The site in question, on a TolC family type I secretion outer membrane protein from Pseudomonas, is a mostly helical surface where leucines and aromatic rings lie among arginines, lysines and acidic residues. A binder has to cover the greasy patches without stranding the charges beside them. All structures and outcomes here are computed rather than measured, with changes in binding reflecting how each variant's predicted interface is rated.

The target sequence: MQSGQARIRALQQAVISSERAQDSARKGFLAGSSTNVDILNAEEQVFIARRDLLEAKLRYLLARLQLAAAVGLLGEDDILQVNDYLGPKLALGY

The starting design, a 94-residue minibinder: ESEEEELSLEEIEEVLEDVEDFIDMIKEKMEDDDDDDDDDDDDDTKKMAKRFYKTWKGEIKMLLKILLKAAKKSGDKKLAKRIEKQLKKWRAMN

Computed backbone of the complex, before any changes:
């Protein structure tokens, strides 16, 4: 339970840090202390951090929806599809 | 006891916004054809976007279907239509 939320919090901090680095690289480029390569690297890190954050949110939400299906939030057909798709990943510790 | 296991309309909308923004980012990176056909070692973010799409295509589709079902159960037709639009957009990306 806590590991999914802890991962999301860590990745939110990673997004914040990468966005700060992007801002610093852009300001440094304007001041002549950074290069275009520094800007491109920072943009890449922002993309990676946002990707990783979204991935963590997806995994957390999908696990919660499996629980919500147990309390009858979803239809029976959707439950069968979700369990078939998610069950192996959760059992294998993805 | 501080955790809500139910999927509220507000939570659905927040996740959907994150997904919408990321879908737009992925689409933009995958459709950047000025770098043309992705020769092997050009734009790393384009490669990461294509890999992410291939890896998560099924999961994001399933998440959007689950959100759509929840929005329809709640009777929020505006949210359901918005989710359907994103589901079609995600499926159309190659």
């Amino acid at each position: 339970m806590q590991s999914g939320q802890a991962r999301i919090r860590a990745l939110q901090q990673a997004v914040i840090s990468s966005e700060r680095a992007q801002d610093s690289a852009r300001k440094g480029f304007l001041a002549g202390s950074s290069t275009n390569v520094d800007i491109l690297n920072a943009e890449e890190q922002v993309f990676i951090a946002r990707r990783d954050l979204l991935e963590a949110k997806l995994r957390y939400l999908l696990a919660r929806l499996q629980l919500a299906a147990a309390v009858g939030l979803l239809g029976e057909d959707d439950i069968l599809q979700v369990n078939d798709y998610l069950g192996p990943k959760l059992a294998l510790g993805y | 006891e501080s955790e809500e296991e139910e999927l509220s309309l507000e939570e659905i909308e927040e996740v959907l916004e994150d997904v919408e923004d990321f879908i737009d980012m992925i689409k933009e990176k995958m459709e950047d054809d000025d770098d043309d056909d992705d020769d092997d070692d050009d734009d790393d973010t384009k490669k990461m976007a294509k890999r992410f799409y291939k890896t998560w295509k099924g999961e994001i589709k399933m998440l959007l279907k689950i959100l759509l079902k929840a929005a329809k159960k709640s009777g929020d037709k505006k949210l359901a239509k918005r989710i359907e639009k994103q589901l079609k957009k995600w499926r159309a990306m190659n």

The binder meets the site with two helices. Each round alters the best design so far, the incumbent, and is judged against it.

## Round 1: positions 3 and 69

With alanine in place of Glu3 and histidine in place of Lys69, the binder scores about level with the start. Position 3, in helix 1, has no lasting contact in either form. In helix 2, Lys69 only grazes the target's Gly75, whereas histidine rests on its Leu73. The pose shifts, however, and binder Thr45 and Met48 lose some packing, which may cancel any gain. Neither swap is kept.

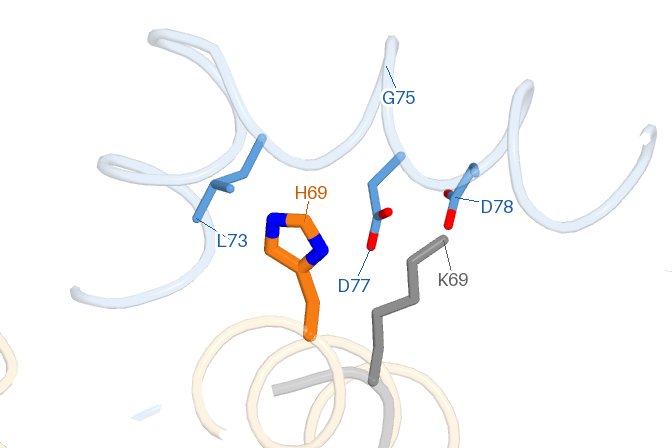
Histidine (orange, new) in place of Lys69 (gray, old), with target Leu73, Gly75, Asp77 and Asp78 in blue. Dashes in these pictures mark polar contacts in a single prediction; the discussion ignores those that don't recur across predictions.

## Round 2: positions 15 and 26

Threonine in place of Val15 and methionine in place of Ile26 give a design that is expected to be a stronger binder. Both sit in helix 1. Position 15 moves from the target's Leu61 to its Lys57, a reasonable neighbor for a small, partly polar side chain, while position 26 stays on target Phe47. In the shifted pose, binder Phe22 picks up target Arg50, and binder Asp44 no longer crowds the like-charged target Glu44. The credit cannot be divided, and both swaps enter the incumbent.

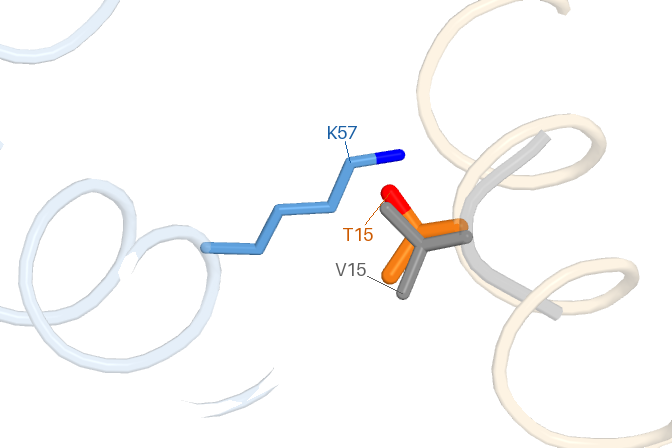
Threonine in place of Val15 beside target Lys57, with the old binder laid onto the new pose.

## Round 3: position 65

Proline in place of Lys65 underperforms badly in silico. The lysine only brushes target Leu73, Leu74 and Asp78, yet the variant has no reliable pose. The likely trouble is the backbone: proline lacks the amide hydrogen that a helix needs and could kink helix 2. Lysine stays.

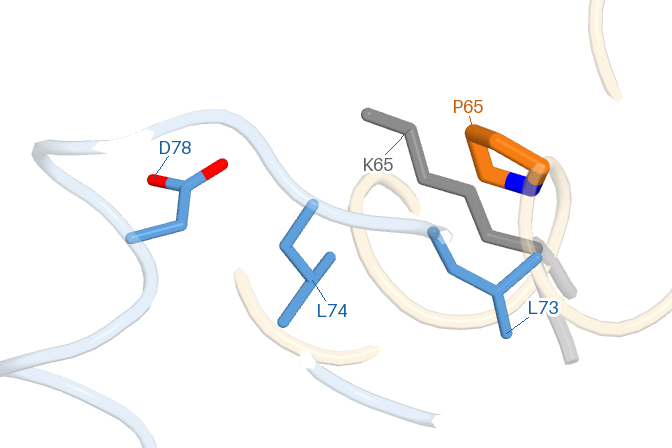
Proline in place of Lys65 near target Leu73, Leu74 and Asp78, with the variant laid onto the earlier pose.

## Round 4: position 15

Glutamate in place of Thr15 is expected to make a weaker binder. Threonine lies against the target's Lys57, so an acid might seem a natural partner, but the variant cannot be placed with confidence. Perhaps the site prefers something compact and uncharged, like valine or threonine, especially with the binder's acidic Glu11 and Asp18 a turn to either side. Threonine is retained.

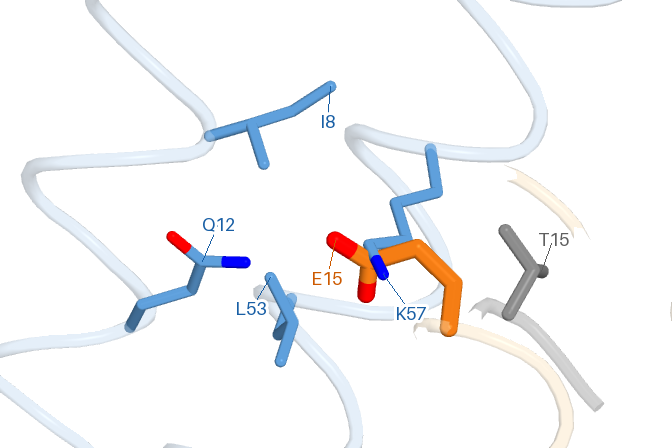
Glutamate in place of Thr15 near target Ile8, Gln12, Leu53 and Lys57, with the variant laid onto the earlier pose.

## Round 5: position 6

Proline in place of Glu6 leaves the predicted binding essentially unchanged. Both residues hydrogen-bond to target Arg64 through the backbone, which needs no particular side chain. Proline is generally easier to accommodate near a helix's beginning, as here in helix 1, than in its middle. The incumbent stands.

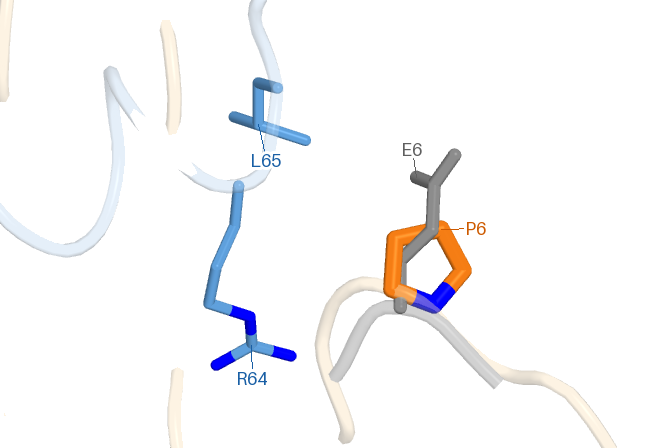
Proline in place of Glu6, with target Arg64 and Leu65.

## Round 6: position 8

With isoleucine in place of Ser8, the design scores above the incumbent. Serine makes no lasting contact from this spot early in helix 1, whereas isoleucine lies against the target's Arg64 and Ala68. Arginine has a hydrocarbon stem, which a branched nonpolar group can cover while leaving the charged tip free. The pose also shifts, bringing binder Glu5 and Leu9 onto target Leu73 and binder Glu11 closer against Arg64. This added packing probably outweighs the contacts lost elsewhere, and isoleucine is carried forward.

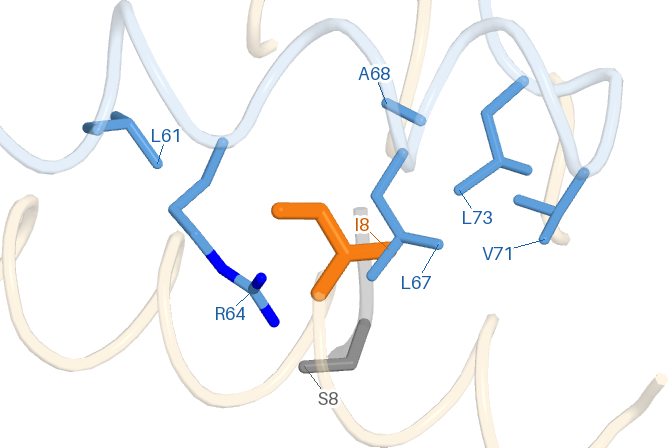
Isoleucine in place of Ser8 among target Leu61, Arg64, Ala68 and Leu73, with the old binder laid onto the new pose.

## Round 7: positions 21 and 66

Isoleucine in place of Asp21, together with valine in place of Ile66, outperforms the incumbent in silico. In helix 1, the aspartate hardly reaches target Arg50, while isoleucine settles against it, and binder Asp18 gains a salt bridge to that arginine. In helix 2, the smaller valine keeps target Leu74 but gives up Asp78 and Val82. The contacts suggest that covering Arg50 is the useful part, though neither swap is tested alone. Both are kept.

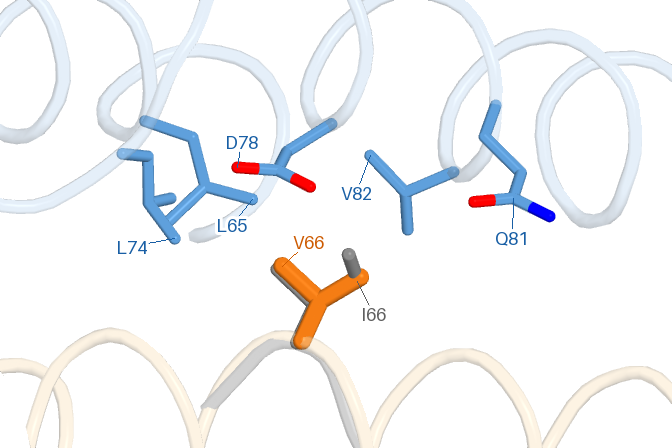
Valine in place of Ile66, with target Leu65, Leu74, Asp78 and Val82.

## Round 8: position 45

Lysine in place of Thr45 scores far below the incumbent. Near the start of helix 2, threonine hydrogen-bonds to the backbone of target Glu44 and sits against target Phe47. Lysine does neither and merely skims target Leu40, while the salt bridge from binder Lys29 to target Glu43 also disappears. A long, flexible side chain seems a poor substitute for this close fit, so threonine remains.

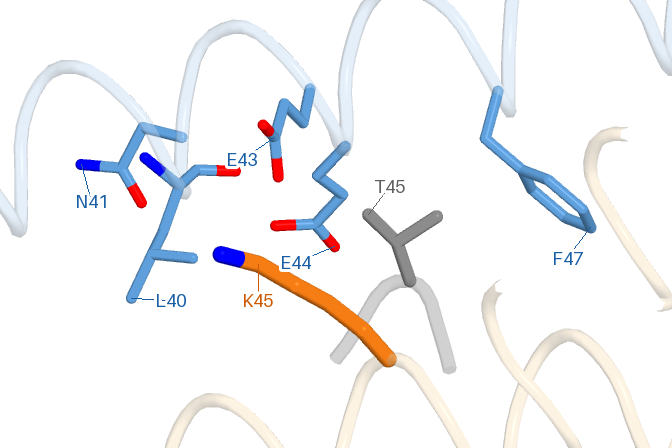
Lysine in place of Thr45, with target Leu40, Glu43, Glu44 and Phe47.

## Round 9: position 59

The variant with asparagine in place of Glu59 is expected to be a much weaker binder. From helix 2, glutamate lies across the target's Tyr85, Leu86 and Lys89 and pairs with the lysine's charge. Asparagine still touches Leu86 and Lys89, but trades the salt bridge and the tyrosine packing for a hydrogen bond to Tyr85's backbone. Charge and reach both appear to matter, and glutamate stays.

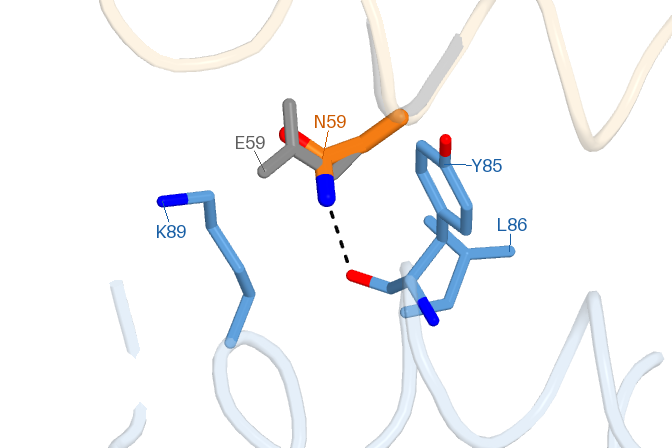
Asparagine in place of Glu59, with target Tyr85, Leu86 and Lys89.

## Round 10: positions 41 and 56

Alanine in place of Asp41 and histidine in place of Trp56 together underperform by a wide margin in silico. Position 41, in a loop, holds no lasting contact either way. Trp56, in helix 2, spans target Glu55, Leu86, Lys89 and Leu90, and the smaller, more polar histidine keeps none of them. Losing the broad indole ring is the likelier cause, although the pairing leaves that unproven. Both swaps are dropped.

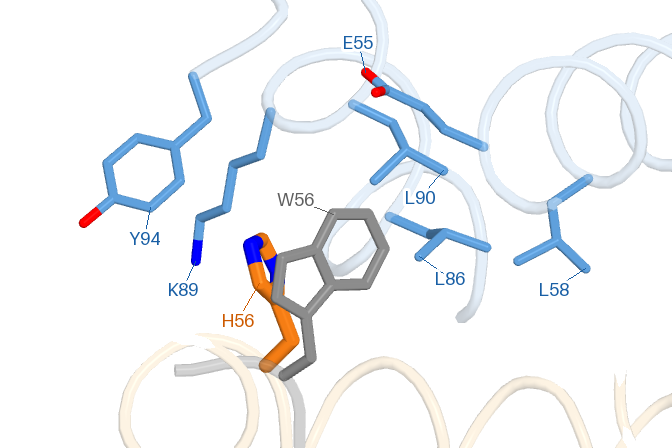
Histidine in place of Trp56, with target Glu55, Leu86, Lys89 and Leu90.

## Round 11: position 58

Given leucine in place of Gly58, the binder scores well below the incumbent. Glycine, in helix 2, scarcely meets target Tyr85, and leucine does make contact with it. But over in helix 1, Glu4, Ile8 and Leu9 lose their packing on target Leu67, Arg64 and Leu73, respectively. The extra bulk may disturb how the whole binder sits, so a new local contact need not be a net gain. Glycine is kept.

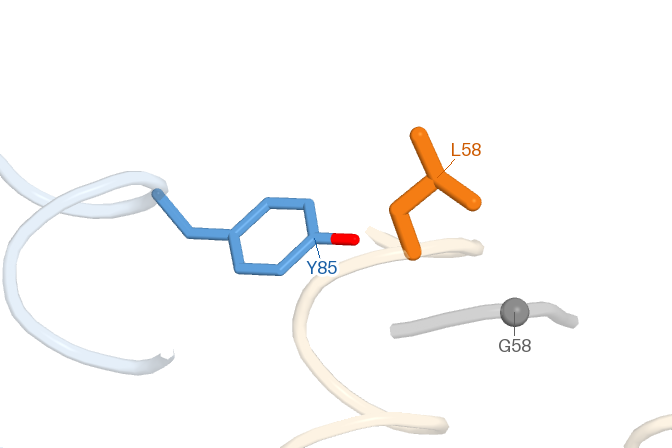
Leucine in place of Gly58 beside target Tyr85.

## Round 12: position 8

Serine in place of Ile8 is expected to yield a far weaker binder. This reverses round 6: the contacts with target Arg64 and Ala68 vanish, the pose shifts, and binder Leu9 leaves target Leu73. Tested alone in both directions, isoleucine looks like an anchor for this end of helix 1, and it stays.

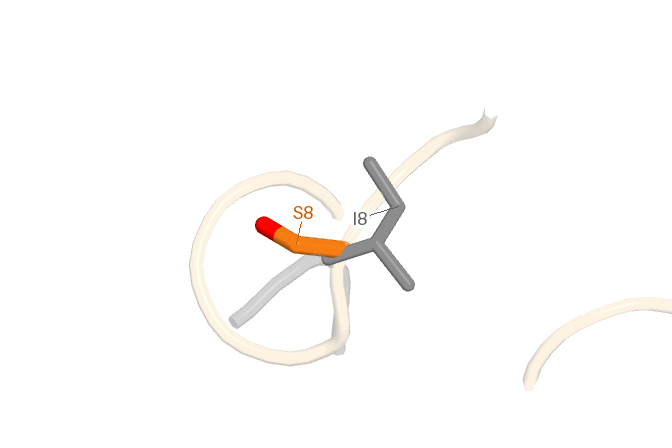
Serine in place of Ile8, with the old binder laid onto the new pose and no target residue close enough to draw.

## Round 13: positions 4 and 45

Combining isoleucine in place of Glu4 with lysine in place of Thr45 puts the design far below the incumbent in silico. Isoleucine keeps target Leu67 and adds Val71, though binder Ile8 leaves Arg64. This time lysine forms a salt bridge with target Glu44 and a hydrogen bond to the backbone of target Leu40. As in round 8, it lacks threonine's hold on Phe47 and the Glu44 backbone, which the new pairing apparently cannot replace. The isoleucine's own effect is unknown, and neither swap is adopted.

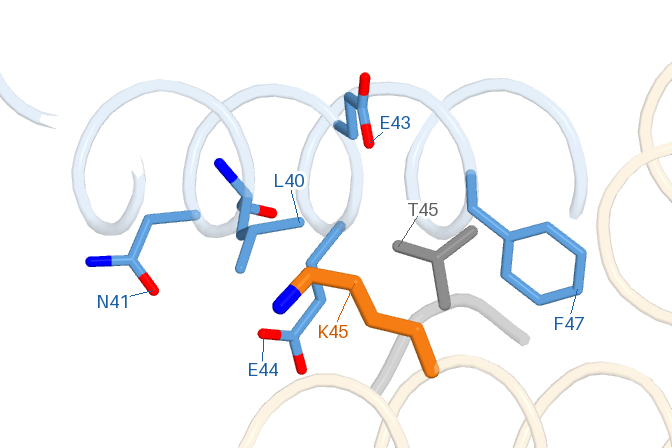
Lysine in place of Thr45, with target Leu40, Asn41, Glu44 and Phe47.

## Round 14: positions 11 and 26

With glutamine in place of Glu11 and glutamate in place of Met26, the design is expected to be a much weaker binder. It has no trustworthy pose, so only the old helix 1 contacts offer clues. Glutamine cannot reproduce Glu11's salt bridge with target Arg64, and glutamate puts a charge where methionine covers target Phe47. Either could be responsible, and the incumbent is unchanged.

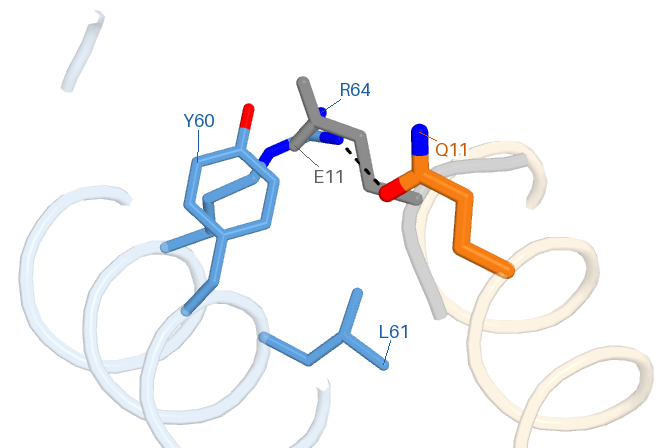
Glutamine in place of Glu11, with target Tyr60, Leu61 and Arg64.

## Round 15: positions 56 and 62

Histidine in place of Trp56, paired with phenylalanine in place of Met62, underperforms heavily in silico. Histidine now hydrogen-bonds to target Glu55 but still misses Leu86, Lys89 and Leu90. Further along helix 2, phenylalanine keeps methionine's contacts with target Gln81 and Tyr85 and adds Leu62, Asp78 and Val82. Binder Glu4, Ile8 and Leu9 also lose packing. The echo of round 10 points toward the missing tryptophan, and both swaps are discarded.

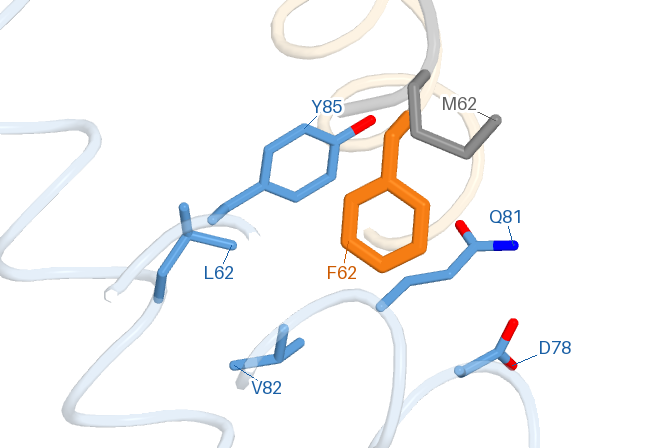
Phenylalanine in place of Met62, with target Leu62, Asp78, Gln81, Val82 and Tyr85.

## Round 16: positions 42 and 62

A design with glutamate in place of Asp42 and phenylalanine in place of Met62 scores below the incumbent. Loop position 42 only brushes target Leu40 before, and Val37 and Leu40 after. Phenylalanine adds target Val82 to Gln81 and Tyr85, so the contacts do not explain the decline. The drop is smaller than in round 15, consistent with Trp56 being present. Neither swap is kept.

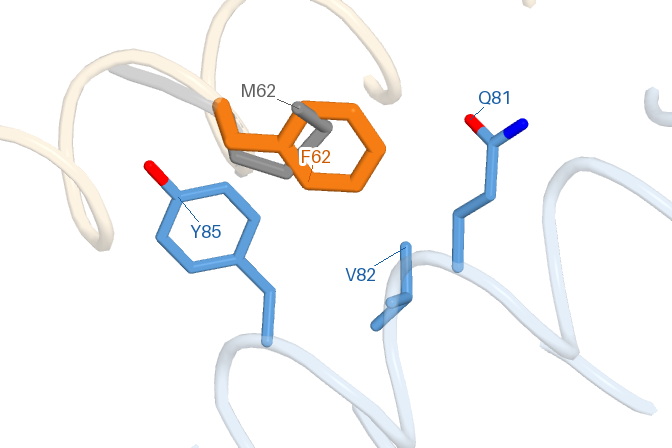
Phenylalanine in place of Met62, with target Gln81, Val82 and Tyr85.

## What the target wants

The best design is the one from round 7, carrying Ile8, Thr15, Ile21, Met26 and Val66. It has a confidently predicted interface and is expected to be a far stronger binder than the start.

Its sequence: ESEEEELILEEIEETLEDVEIFIDMMKEKMEDDDDDDDDDDDDDTKKMAKRFYKTWKGEIKMLLKVLLKAAKKSGDKKLAKRIEKQLKKWRAMN

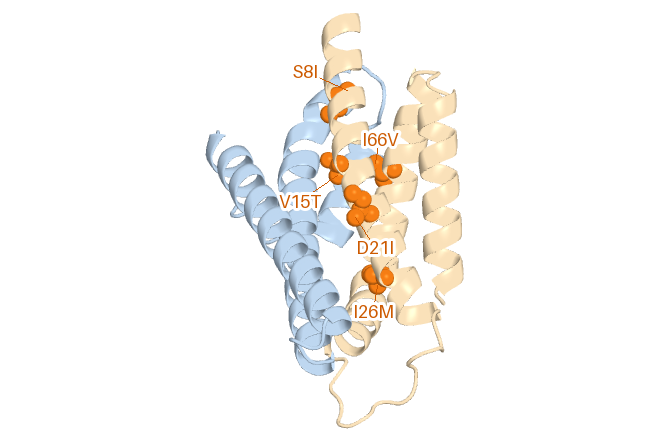
The final complex, with the target pale blue, the binder pale orange and side chains that differ from the start as orange spheres.

Along helix 1, the predictions favor nonpolar packing on the target's arginines with an acid close by: Ile8 and Glu11 at Arg64 and, less certainly, Ile21 and Asp18 at Arg50. Binder position 15 suits a compact, uncharged residue, now resting on target Leu61. Binder Phe22, Met25, Met26 and Met48 surround target Phe47 with hydrophobic surface, though none is tested alone.

Along helix 2, they favor a short hydrogen-bonding threonine at 45, a large aromatic at 56 to cover target Leu86 and Leu90, and glutamate at 59 to pair with target Lys89. They disfavor serine at 8, glutamate at 15, lysine at 45, bulk at 58 and mid-helix proline at 65, and give no support to phenylalanine at 62. New contacts seem most useful when the existing anchors on both helices stay seated.